Designing a minibinder against a mycobacterial glyoxalase

How does a small helical protein grip a surface built largely from loops? This site on a glyoxalase from Mycolicibacterium mixes oily side chains with charged ones and exposed backbone. A partner has to cover the oily parts while replacing the hydrogen bonds that polar groups lose when water is pushed aside.

The target sequence: MSVRIEQIRLVTYRWEAMQRWWSALLNVDFTPVGARTAIAEGPSLCVVLEHSPITMNASSEVAGIATITVSASSVVTASATVDRLSAVGSAPLRATDDLSGIRVWFRDPDGCDVAIRLPFYPAVSNPLNTEVDPLHILDLLRTATPPEDGSNTFERRPPWQPRIRPQR

The starting design, an 81-residue minibinder: GPLSAAERAALRERIRGILRFILEHGREGFESPEEFRNASISARFNMTLYEEARAAAGDTTLSDAVREVRELYRRFLEFIR

This is the structural model for those sequences.
């Protein structure tokens, strides 16, 4: 048995934007629970937002949480989550690879860096992160979700063709 | 819904191609370290997607094709370690 985070409470000036952004991440709608409080209860994480007109943006110059990482349970879940974030205007800032998986980094409307982690099979330990091209990760994620017209993207995309060094 | 058997087989063949290419060319066969990293990420991503698709379909078959792609993947992980 271990301890896990069940709930976080975020204080924000950007009430509507933060609700939209975190709802997209969690795939759960916020419901009011007070005059300045709303809650999104996900299966693994509950987020409580408190509205305060006097709060400041996240900053590396102020002590606090620097980053949050959430794990996607599958490639398909990661793809759907990225799509929902895109629909609220949030695109990946960067991506990192630690061989055990990929983190795709976003920034919430308050300026907090939030990563979606996709674990790779099987897990491999590596203590160092390497920057990777987020556009390449987006392209891969698109192959995991069939188009809404029902076509199979695996069969319609050309084979992956790496750029190789000419032989000398 | 879960990928069909045909769709899983197509994905497996894509993975096999990626892995054979990486193991044949090594790091020095790519135009840049970035190209090698992208190929390696593609291999790990597609293998993860494949194993997820097998699990979602309840597919426990151990055909020669499944054994081969898993062995290629094991060799690839040792190669990039």
């Amino acid at each position: 048995m271990s301890v896990r985070i069940e709930q976080i409470r975020l204080v924000t000036y950007r009430w509507e934007a933060m609700q939209r952004w975190w709802s997209a991440l969690l795939n759960v709608d916020f419901t009011p629970v007070g005059a300045r409080t709303a809650i999104a209860e996900g299966p693994s994480l509950c987020v409580v937002l408190e509205h305060s007109p006097i709060t400041m943006n996240a900053s590396s110059e102020v002590a606090g949480i620097a980053t949050i990482t959430v794990s996607a349970s599958s490639v398909v879940t990661a793809s759907a989550t990225v799509d929902r974030l895109s629909a609220v205007g949030s695109a990946p800032l960067r991506a990192t690879d630690d061989l055990s998986g990929i983190r795709v980094w976003f920034r919430d409307p308050d300026g907090c860096d939030v990563a979606i982690r996709l674990p790779f099979y099987p897990a491999v330990s590596n203590p160092l992160n390497t920057e990777v091209d987020p556009l390449h990760i987006l392209d891969l994620l698109r192959t995991a979700t069939p188009p809404e017209d029902g076509s199979n993207t695996f069969e319609r995309r050309p084979p992956w063709q790496p750029r190789i060094r000419p032989q000398r | 819904g879960p990928l069909s058997a045909a769709e899983r087989a197509a994905l497996r063949e894509r993975i096999r191609g990626i892995l054979r290419f990486i193991l044949e060319h090594g790091r020095e066969g790519f135009e840049s370290p970035e190209e090698f990293r992208n190929a390696s990420i593609s291999a790990r991503f597609n293998m993860t997607l494949y194993e997820e698709a097998r699990a979602a379909a309840g597919d426990t078959t151990l055909s020669d094709a499944v054994r081969e792609v898993r062995e290629l993947y094991r060799r690839f992980l040792e190669f990039i370690r």

All structures and binding changes here are computed rather than measured, reflecting how a structure prediction model rates each variant's interface. Each round mutates the best design so far. Mutated residues always belong to the binder, and the residues they touch belong to the target.

Q: Round 1 changes alanine 10 to tyrosine, glutamate 35 to aspartate and glutamate 52 to arginine. Ala10 has no lasting contact, while Glu35 and Glu52 hydrogen-bond to the target backbone at Arg163 and Val75, respectively. What happens?

A: The variant scores far below the start and cannot be placed reliably on the target. Reversing the charge at position 52 may spoil its backbone bond, but any of the mutations could be responsible.

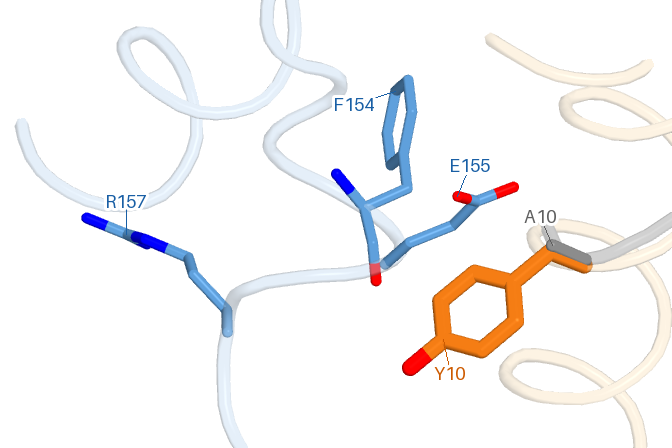
Alanine 10 to tyrosine, overlaid on the earlier pose near target Phe154, Glu155 and Arg157, with the old side chain gray, the new one orange and target residues blue. Throughout, dashed lines are the polar contacts of just the one model drawn; the text goes by what most predictions agree on, which may be fewer bonds.

Q: Round 2 takes arginine 37 to leucine and glutamate 52 to histidine. Arg37 only grazes target Thr130 and Glu131, and Glu52 rests against Ser74 and Val75. How does the pair fare?

A: Computed binding goes down sharply, leaving no trustworthy pose. Since Arg37 touches so little, losing Glu52 is the likelier cause.

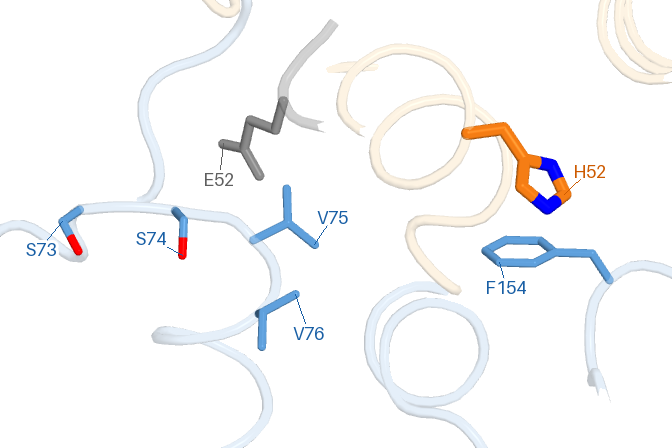
Glutamate 52 to histidine, overlaid on the earlier pose near target Ser74 and Val75.

Q: Round 3 changes asparagine 38 to arginine and asparagine 46 to tyrosine, both in the second helix. Asn38 lies against target His136, and Asn46 just brushes Leu140. What do longer side chains do here?

A: The predicted effect is positive, and both mutations carry forward. Arg38 keeps the His136 contact, forms a salt bridge with Asp133 and leans on Trp160. Tyr46 covers Leu140 and Phe154. Charge pairing and extra buried nonpolar surface could each contribute.

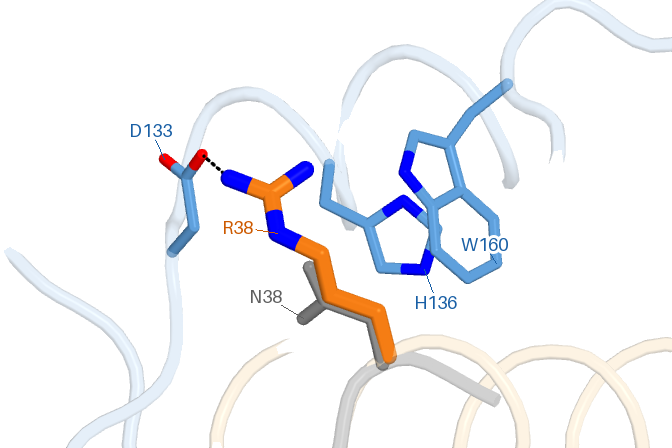
Asparagine 38 to arginine, with target Asp133, His136 and Trp160.

Q: Round 4 brings isoleucine 41 to glutamine and glutamate 52 to glutamine. Ile41 touches target Ile102 and Val132, and Glu52 bonds to the Val75 backbone. How do amides compare?

A: They score far below the best design so far, with no dependable placement. Gln41 would put a polar group on an oily patch, and Gln52 removes a charge that may strengthen the backbone bond.

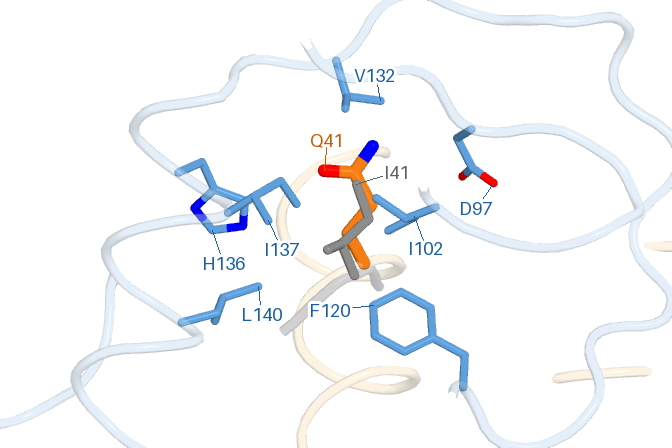
Isoleucine 41 to glutamine, with target Ile102 and Val132.

Q: Round 5 changes glutamate 28 to leucine, phenylalanine 30 to tryptophan and phenylalanine 45 to tyrosine. The first two, in a loop, bond through their backbones to target Arg165, and Phe30 also touches Pro162. Phe45 sits among Val75, Phe120, Leu140 and Leu141. What follows?

A: Computed binding drops steeply, and the pose becomes uncertain. A hydroxyl may be costly in the greasy pocket around Phe45, though the loop mutations could matter too.

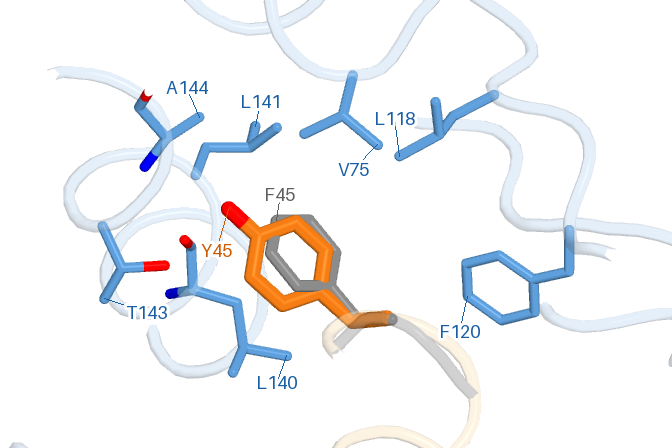
Phenylalanine 45 to tyrosine, overlaid on the earlier pose among target Val75, Phe120, Leu140 and Leu141.

Q: Round 6 combines glutamate 28 to isoleucine, isoleucine 41 to glutamate and tyrosine 73 to lysine. Glu28 meets target Arg165, Ile41 meets Ile102 and Val132, and Tyr73, in the third helix, bonds to the Tyr121 backbone. Which way does this go?

A: The predicted effect is strongly negative, and no convincing complex emerges. Burying a charge at position 41 and removing the Tyr73 ring are both plausible causes.

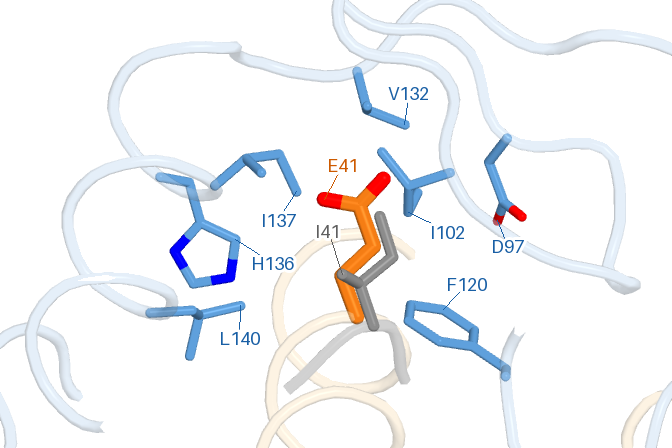
Isoleucine 41 to glutamate, overlaid on the earlier pose near target Asp97, Ile102 and Val132.

Q: Round 7 changes glutamate 35 to aspartate and isoleucine 41 to leucine. Glu35 engages both the side chain and backbone of target Arg163, while Ile41 touches Ile102 and Val132. What is the result?

A: Computed binding goes up, making this the best design so far. Asp35 keeps the salt bridge but loses the backbone bond. Leu41 additionally reaches His136 and Ile137, perhaps fitting more snugly, although neither mutation is tested alone. Asp35 now looks an unlikely culprit in round 1.

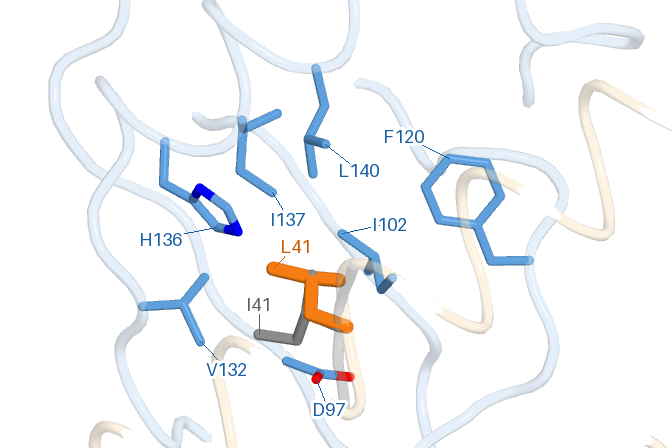
Isoleucine 41 to leucine, with target Ile102, Val132, His136 and Ile137.

Q: Round 8 takes aspartate 35 to threonine and leucine 49 to glutamine. Asp35 pairs with target Arg163, and Leu49 nestles against Val75, Ala144 and Phe154. How does it score?

A: Far below the best design so far. Thr35 still touches Arg163 but cannot form a salt bridge. Gln49 hydrogen-bonds to Thr143 while leaving Val75 and Ala144. The new polar bonds apparently do not repay those losses.

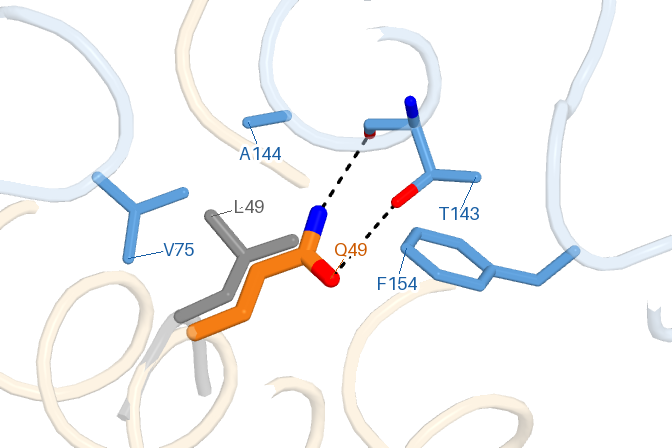
Leucine 49 to glutamine, with target Val75, Thr143, Ala144 and Phe154.

Q: Round 9 changes arginine 14 to threonine, serine 42 to aspartate and aspartate 64 to alanine. Arg14, in the first helix, lies on target Phe154 and Pro158 and bonds to nearby backbone. Ser42 bonds to His136, and Asp64 has no regular partner. What happens?

A: The predicted effect is negative. Asp42 keeps the His136 bond and Ala64 stays uninvolved, but Thr14 merely skims Trp160. Losing arginine's reach to the target backbone is the likeliest explanation.

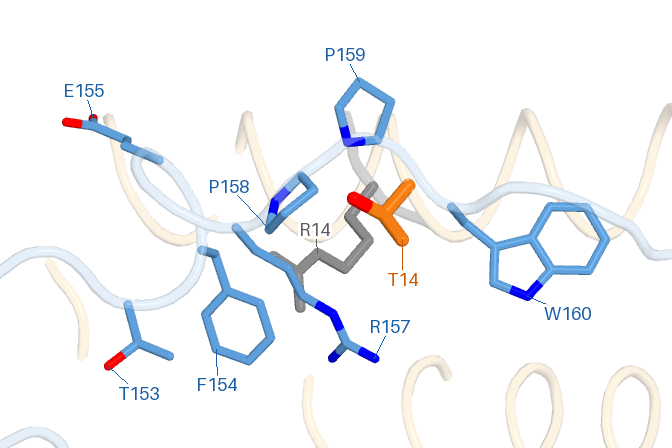
Arginine 14 to threonine, with target Phe154, Pro158 and Trp160.

Q: Round 10 changes glutamate 7 to glutamine, leucine 41 to isoleucine and leucine 49 to tyrosine. Glu7 touches target Asn152, Leu41 the patch around Val132, and Leu49 the cluster of Val75, Ala144 and Phe154. Where does this land?

A: It scores above the best design so far and replaces it. Gln7 and Tyr49 keep their predecessors' partners, while Ile41 touches only Val132. The contacts do not readily explain the gain, though the larger ring at 49 may fill its space better.

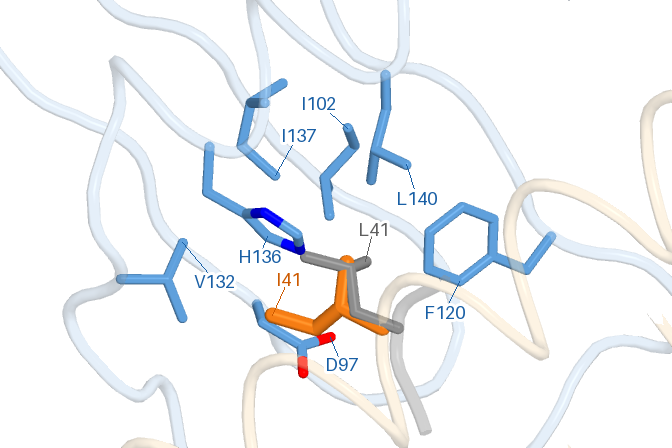
Leucine 41 to isoleucine, with target Ile102, Val132, His136 and Ile137.

Q: Round 11 pairs glutamate 28 to tyrosine with isoleucine 41 to glutamate. The Glu28 backbone bonds to target Arg165, and Ile41 rests on Val132. What is the effect?

A: Computed binding falls a long way, and the binder's position is unresolved. As in round 6, a carboxylate near oily residues and target Asp97 seems unfavorable, but both rounds also alter position 28.

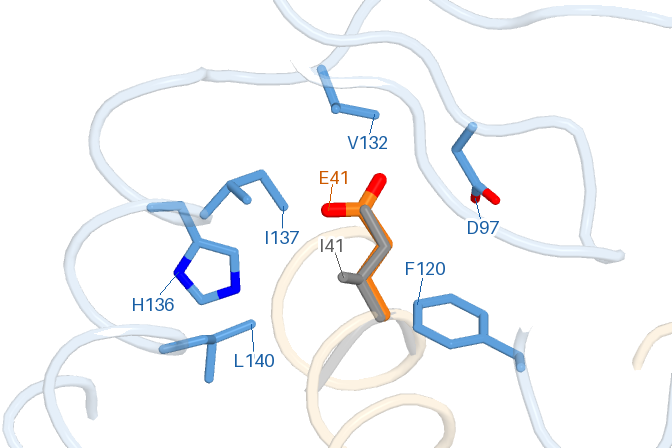
Isoleucine 41 to glutamate, overlaid on the earlier pose near target Asp97 and Val132.

Q: Round 12 changes alanine 39 to glutamate and phenylalanine 45 to leucine. Ala39 touches target Trp160, while Phe45 contacts Val75, Leu118, Phe120, Leu140 and Leu141. How does the variant do?

A: It scores far below the best design so far. Glu39 gains a hydrogen bond to Trp160, but Leu45 no longer reaches Val75 or Leu118. An underfilled pocket is a likely cost, and the new charge at 39 may be another.

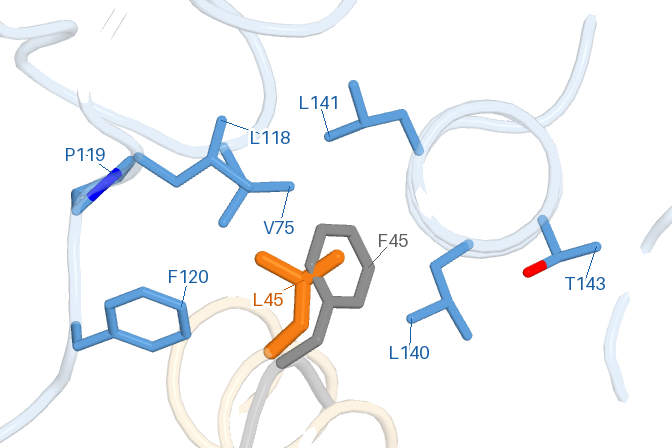
Phenylalanine 45 to leucine, with target Val75, Leu118, Phe120 and Leu140.

Q: Round 13 takes glutamine 7 to valine and tyrosine 49 to glutamine. Gln7 lies against target Asn152, and Tyr49 against Val75, Ala144 and Phe154. What comes of it?

A: The predicted effect is large and negative, with no reliable pose to inspect. Glutamine at 49 again accompanies a steep fall, suggesting that this patch prefers a nonpolar surface.

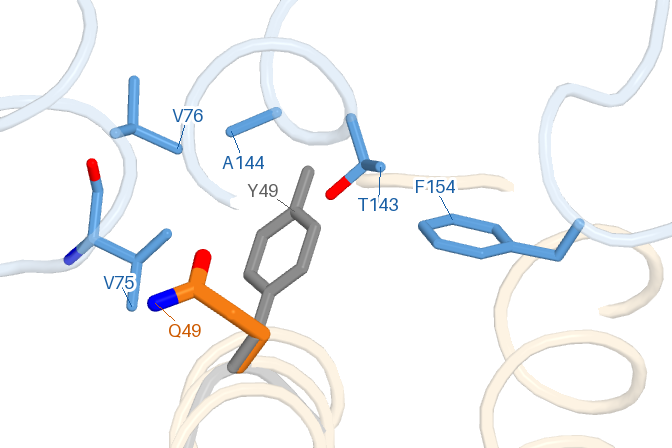
Tyrosine 49 to glutamine, overlaid on the earlier pose near target Val75, Ala144 and Phe154.

Q: Round 14 changes glutamine 7 to lysine, arginine 38 to methionine and isoleucine 41 to tyrosine. Their target partners include Asn152, Asp133 and Val132, respectively. Which way does computed binding move?

A: It goes down a great deal. Lys7 still touches Asn152, and Met38 keeps His136 and Trp160 but loses the Asp133 salt bridge. Tyr41 gains contacts, including a hydrogen bond to Asp97. The missing charge pair, or crowding by the ring, may outweigh those gains.

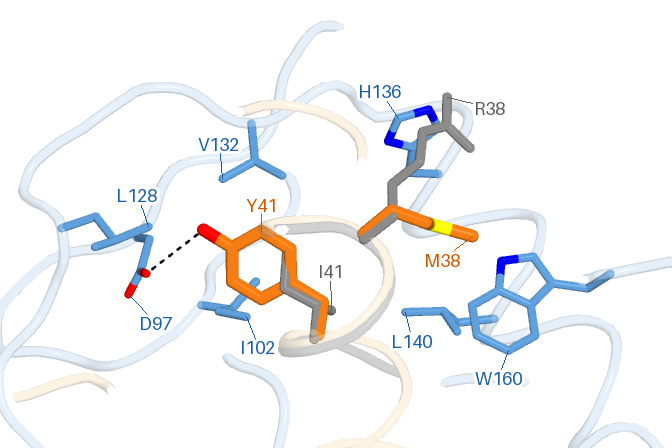
Isoleucine 41 to tyrosine and arginine 38 to methionine, with target Asp97, Val132, His136 and Trp160.

Q: Round 15 changes arginine 38 to glutamine, serine 42 to asparagine and arginine 44 to tyrosine. Arg38 pairs with target Asp133, Ser42 bonds to His136, and Arg44 pairs with Asp97 while touching Leu99 and Phe120. How does this set fare?

A: The variant scores far below the best design so far. Asn42 adds contacts around Trp160, but both salt bridges vanish and the binder shifts on the target. The arginines probably help hold the second helix in register.

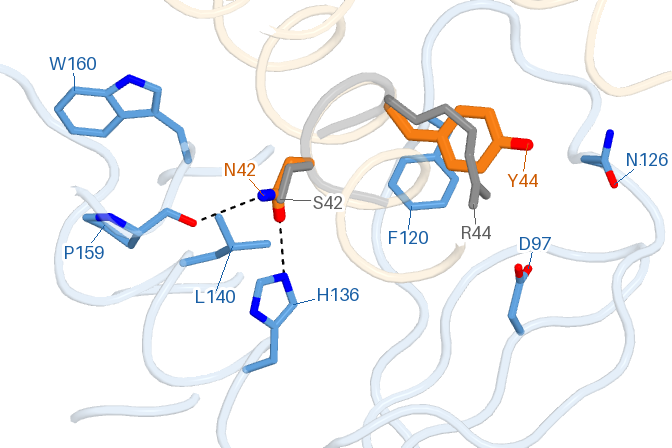
Arginine 44 to tyrosine and serine 42 to asparagine, with target Asp97, Phe120, His136 and Trp160.

Q: Round 16 takes glutamate 31 to aspartate and glutamate 51 to glutamine. Glu31 holds target Arg163 through a salt bridge and a bond between backbones, and Glu51 touches Tyr121. What happens?

A: Computed binding is essentially unchanged, and the mutations are not kept. Asp31 loses the salt bridge but retains the backbone bond and adds one to Arg165. Gln51 lets go of Tyr121. Neither original side chain appears crucial.

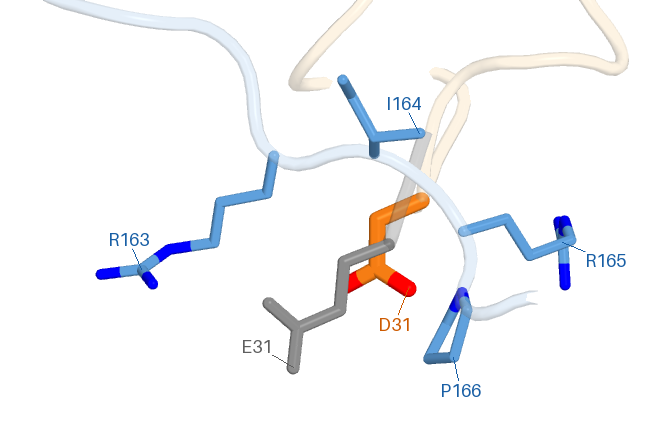
Glutamate 31 to aspartate, with target Arg163, Ile164 and Arg165.

Q: Round 17 changes arginine 37 to aspartate and tyrosine 49 to alanine. Arg37 hardly reaches target Thr130, while Tyr49 spans Val75, Ala144 and Phe154. What is the outcome?

A: The predicted effect is heavily negative. Asp37 picks up Leu128, but Ala49 reaches only Val75. Leaving Ala144 and Phe154 without the ring probably explains much of the loss.

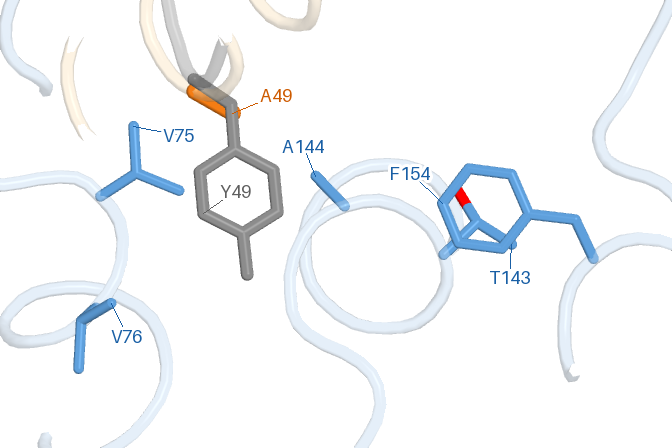
Tyrosine 49 to alanine, with target Val75, Ala144 and Phe154.

Q: Round 18 changes arginine 38 to isoleucine and threonine 48 to phenylalanine. Arg38 pairs with target Asp133, while Thr48 touches Phe120 and bonds to the Tyr121 backbone. How do nonpolar replacements compare?

A: They score below the best design so far. Ile38 keeps His136 and Trp160, and Phe48 adds Val75 and Pro119, but the salt bridge and the Tyr121 bond are gone. The added packing seems not to compensate.

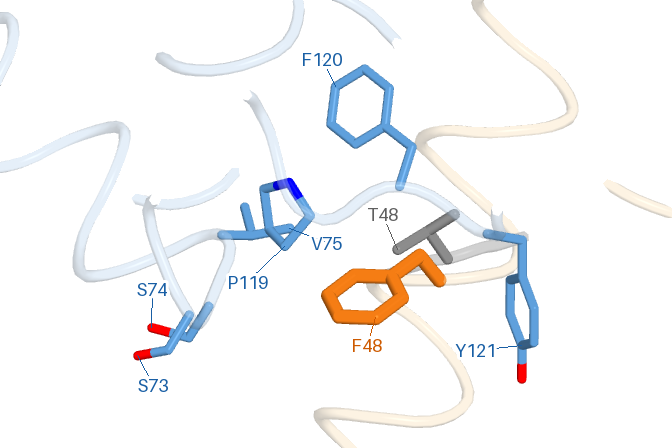
Threonine 48 to phenylalanine, with target Val75, Pro119, Phe120 and Tyr121.

The overall best is the round 10 design, which scores far above the start and has a confidently predicted interface. It carries glutamate 7 to glutamine, glutamate 35 to aspartate, asparagine 38 to arginine, asparagine 46 to tyrosine and leucine 49 to tyrosine. Position 41 is back to its original isoleucine.

Its sequence: GPLSAAQRAALRERIRGILRFILEHGREGFESPEDFRRASISARFYMTYYEEARAAAGDTTLSDAVREVRELYRRFLEFIR

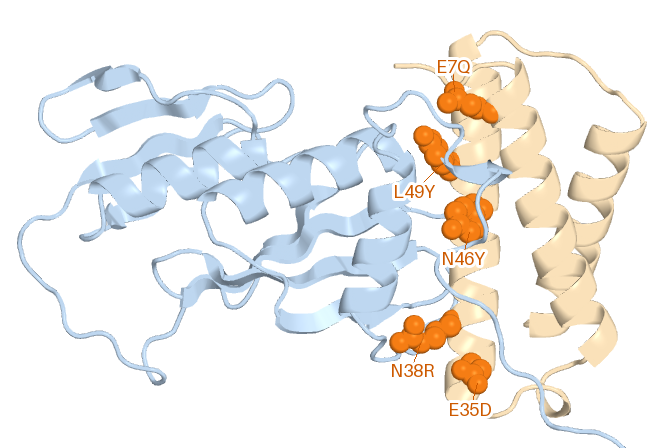
The final complex, with the target pale blue, the binder pale orange and side chains that differ from the start as orange spheres.

What does this target want? Every round combines mutations, so preferences at single positions are inferences. The predictions favor a second helix with a well-filled hydrophobic face: binder Phe45 in the pocket around target Phe120 and Leu140, Tyr46 over Leu140 and Phe154, and tyrosine or leucine at 49 against Val75, Ala144 and Phe154. Position 41 suits isoleucine or leucine beside target Val132.

Around that face, the predictions favor matched polar groups. Binder Arg38 and Arg44 pair with target Asp133 and Asp97, while binder Arg14, Thr48, Glu52 and Tyr73 hydrogen-bond to the target backbone. The binder loop from 28 to 31 holds target Arg163 and Arg165 largely through its own backbone. Conservative swaps at binder positions 31, 35 and 51 appear tolerated.

The mutations to avoid, on these predictions, are glutamine, glutamate or tyrosine at 41, leucine or tyrosine at 45, a small residue or an amide at 49, and replacements for Arg14, Glu28, Arg38, Arg44 or Glu52. Extra contact looks most useful when it leaves the second helix's salt bridges and backbone bonds intact.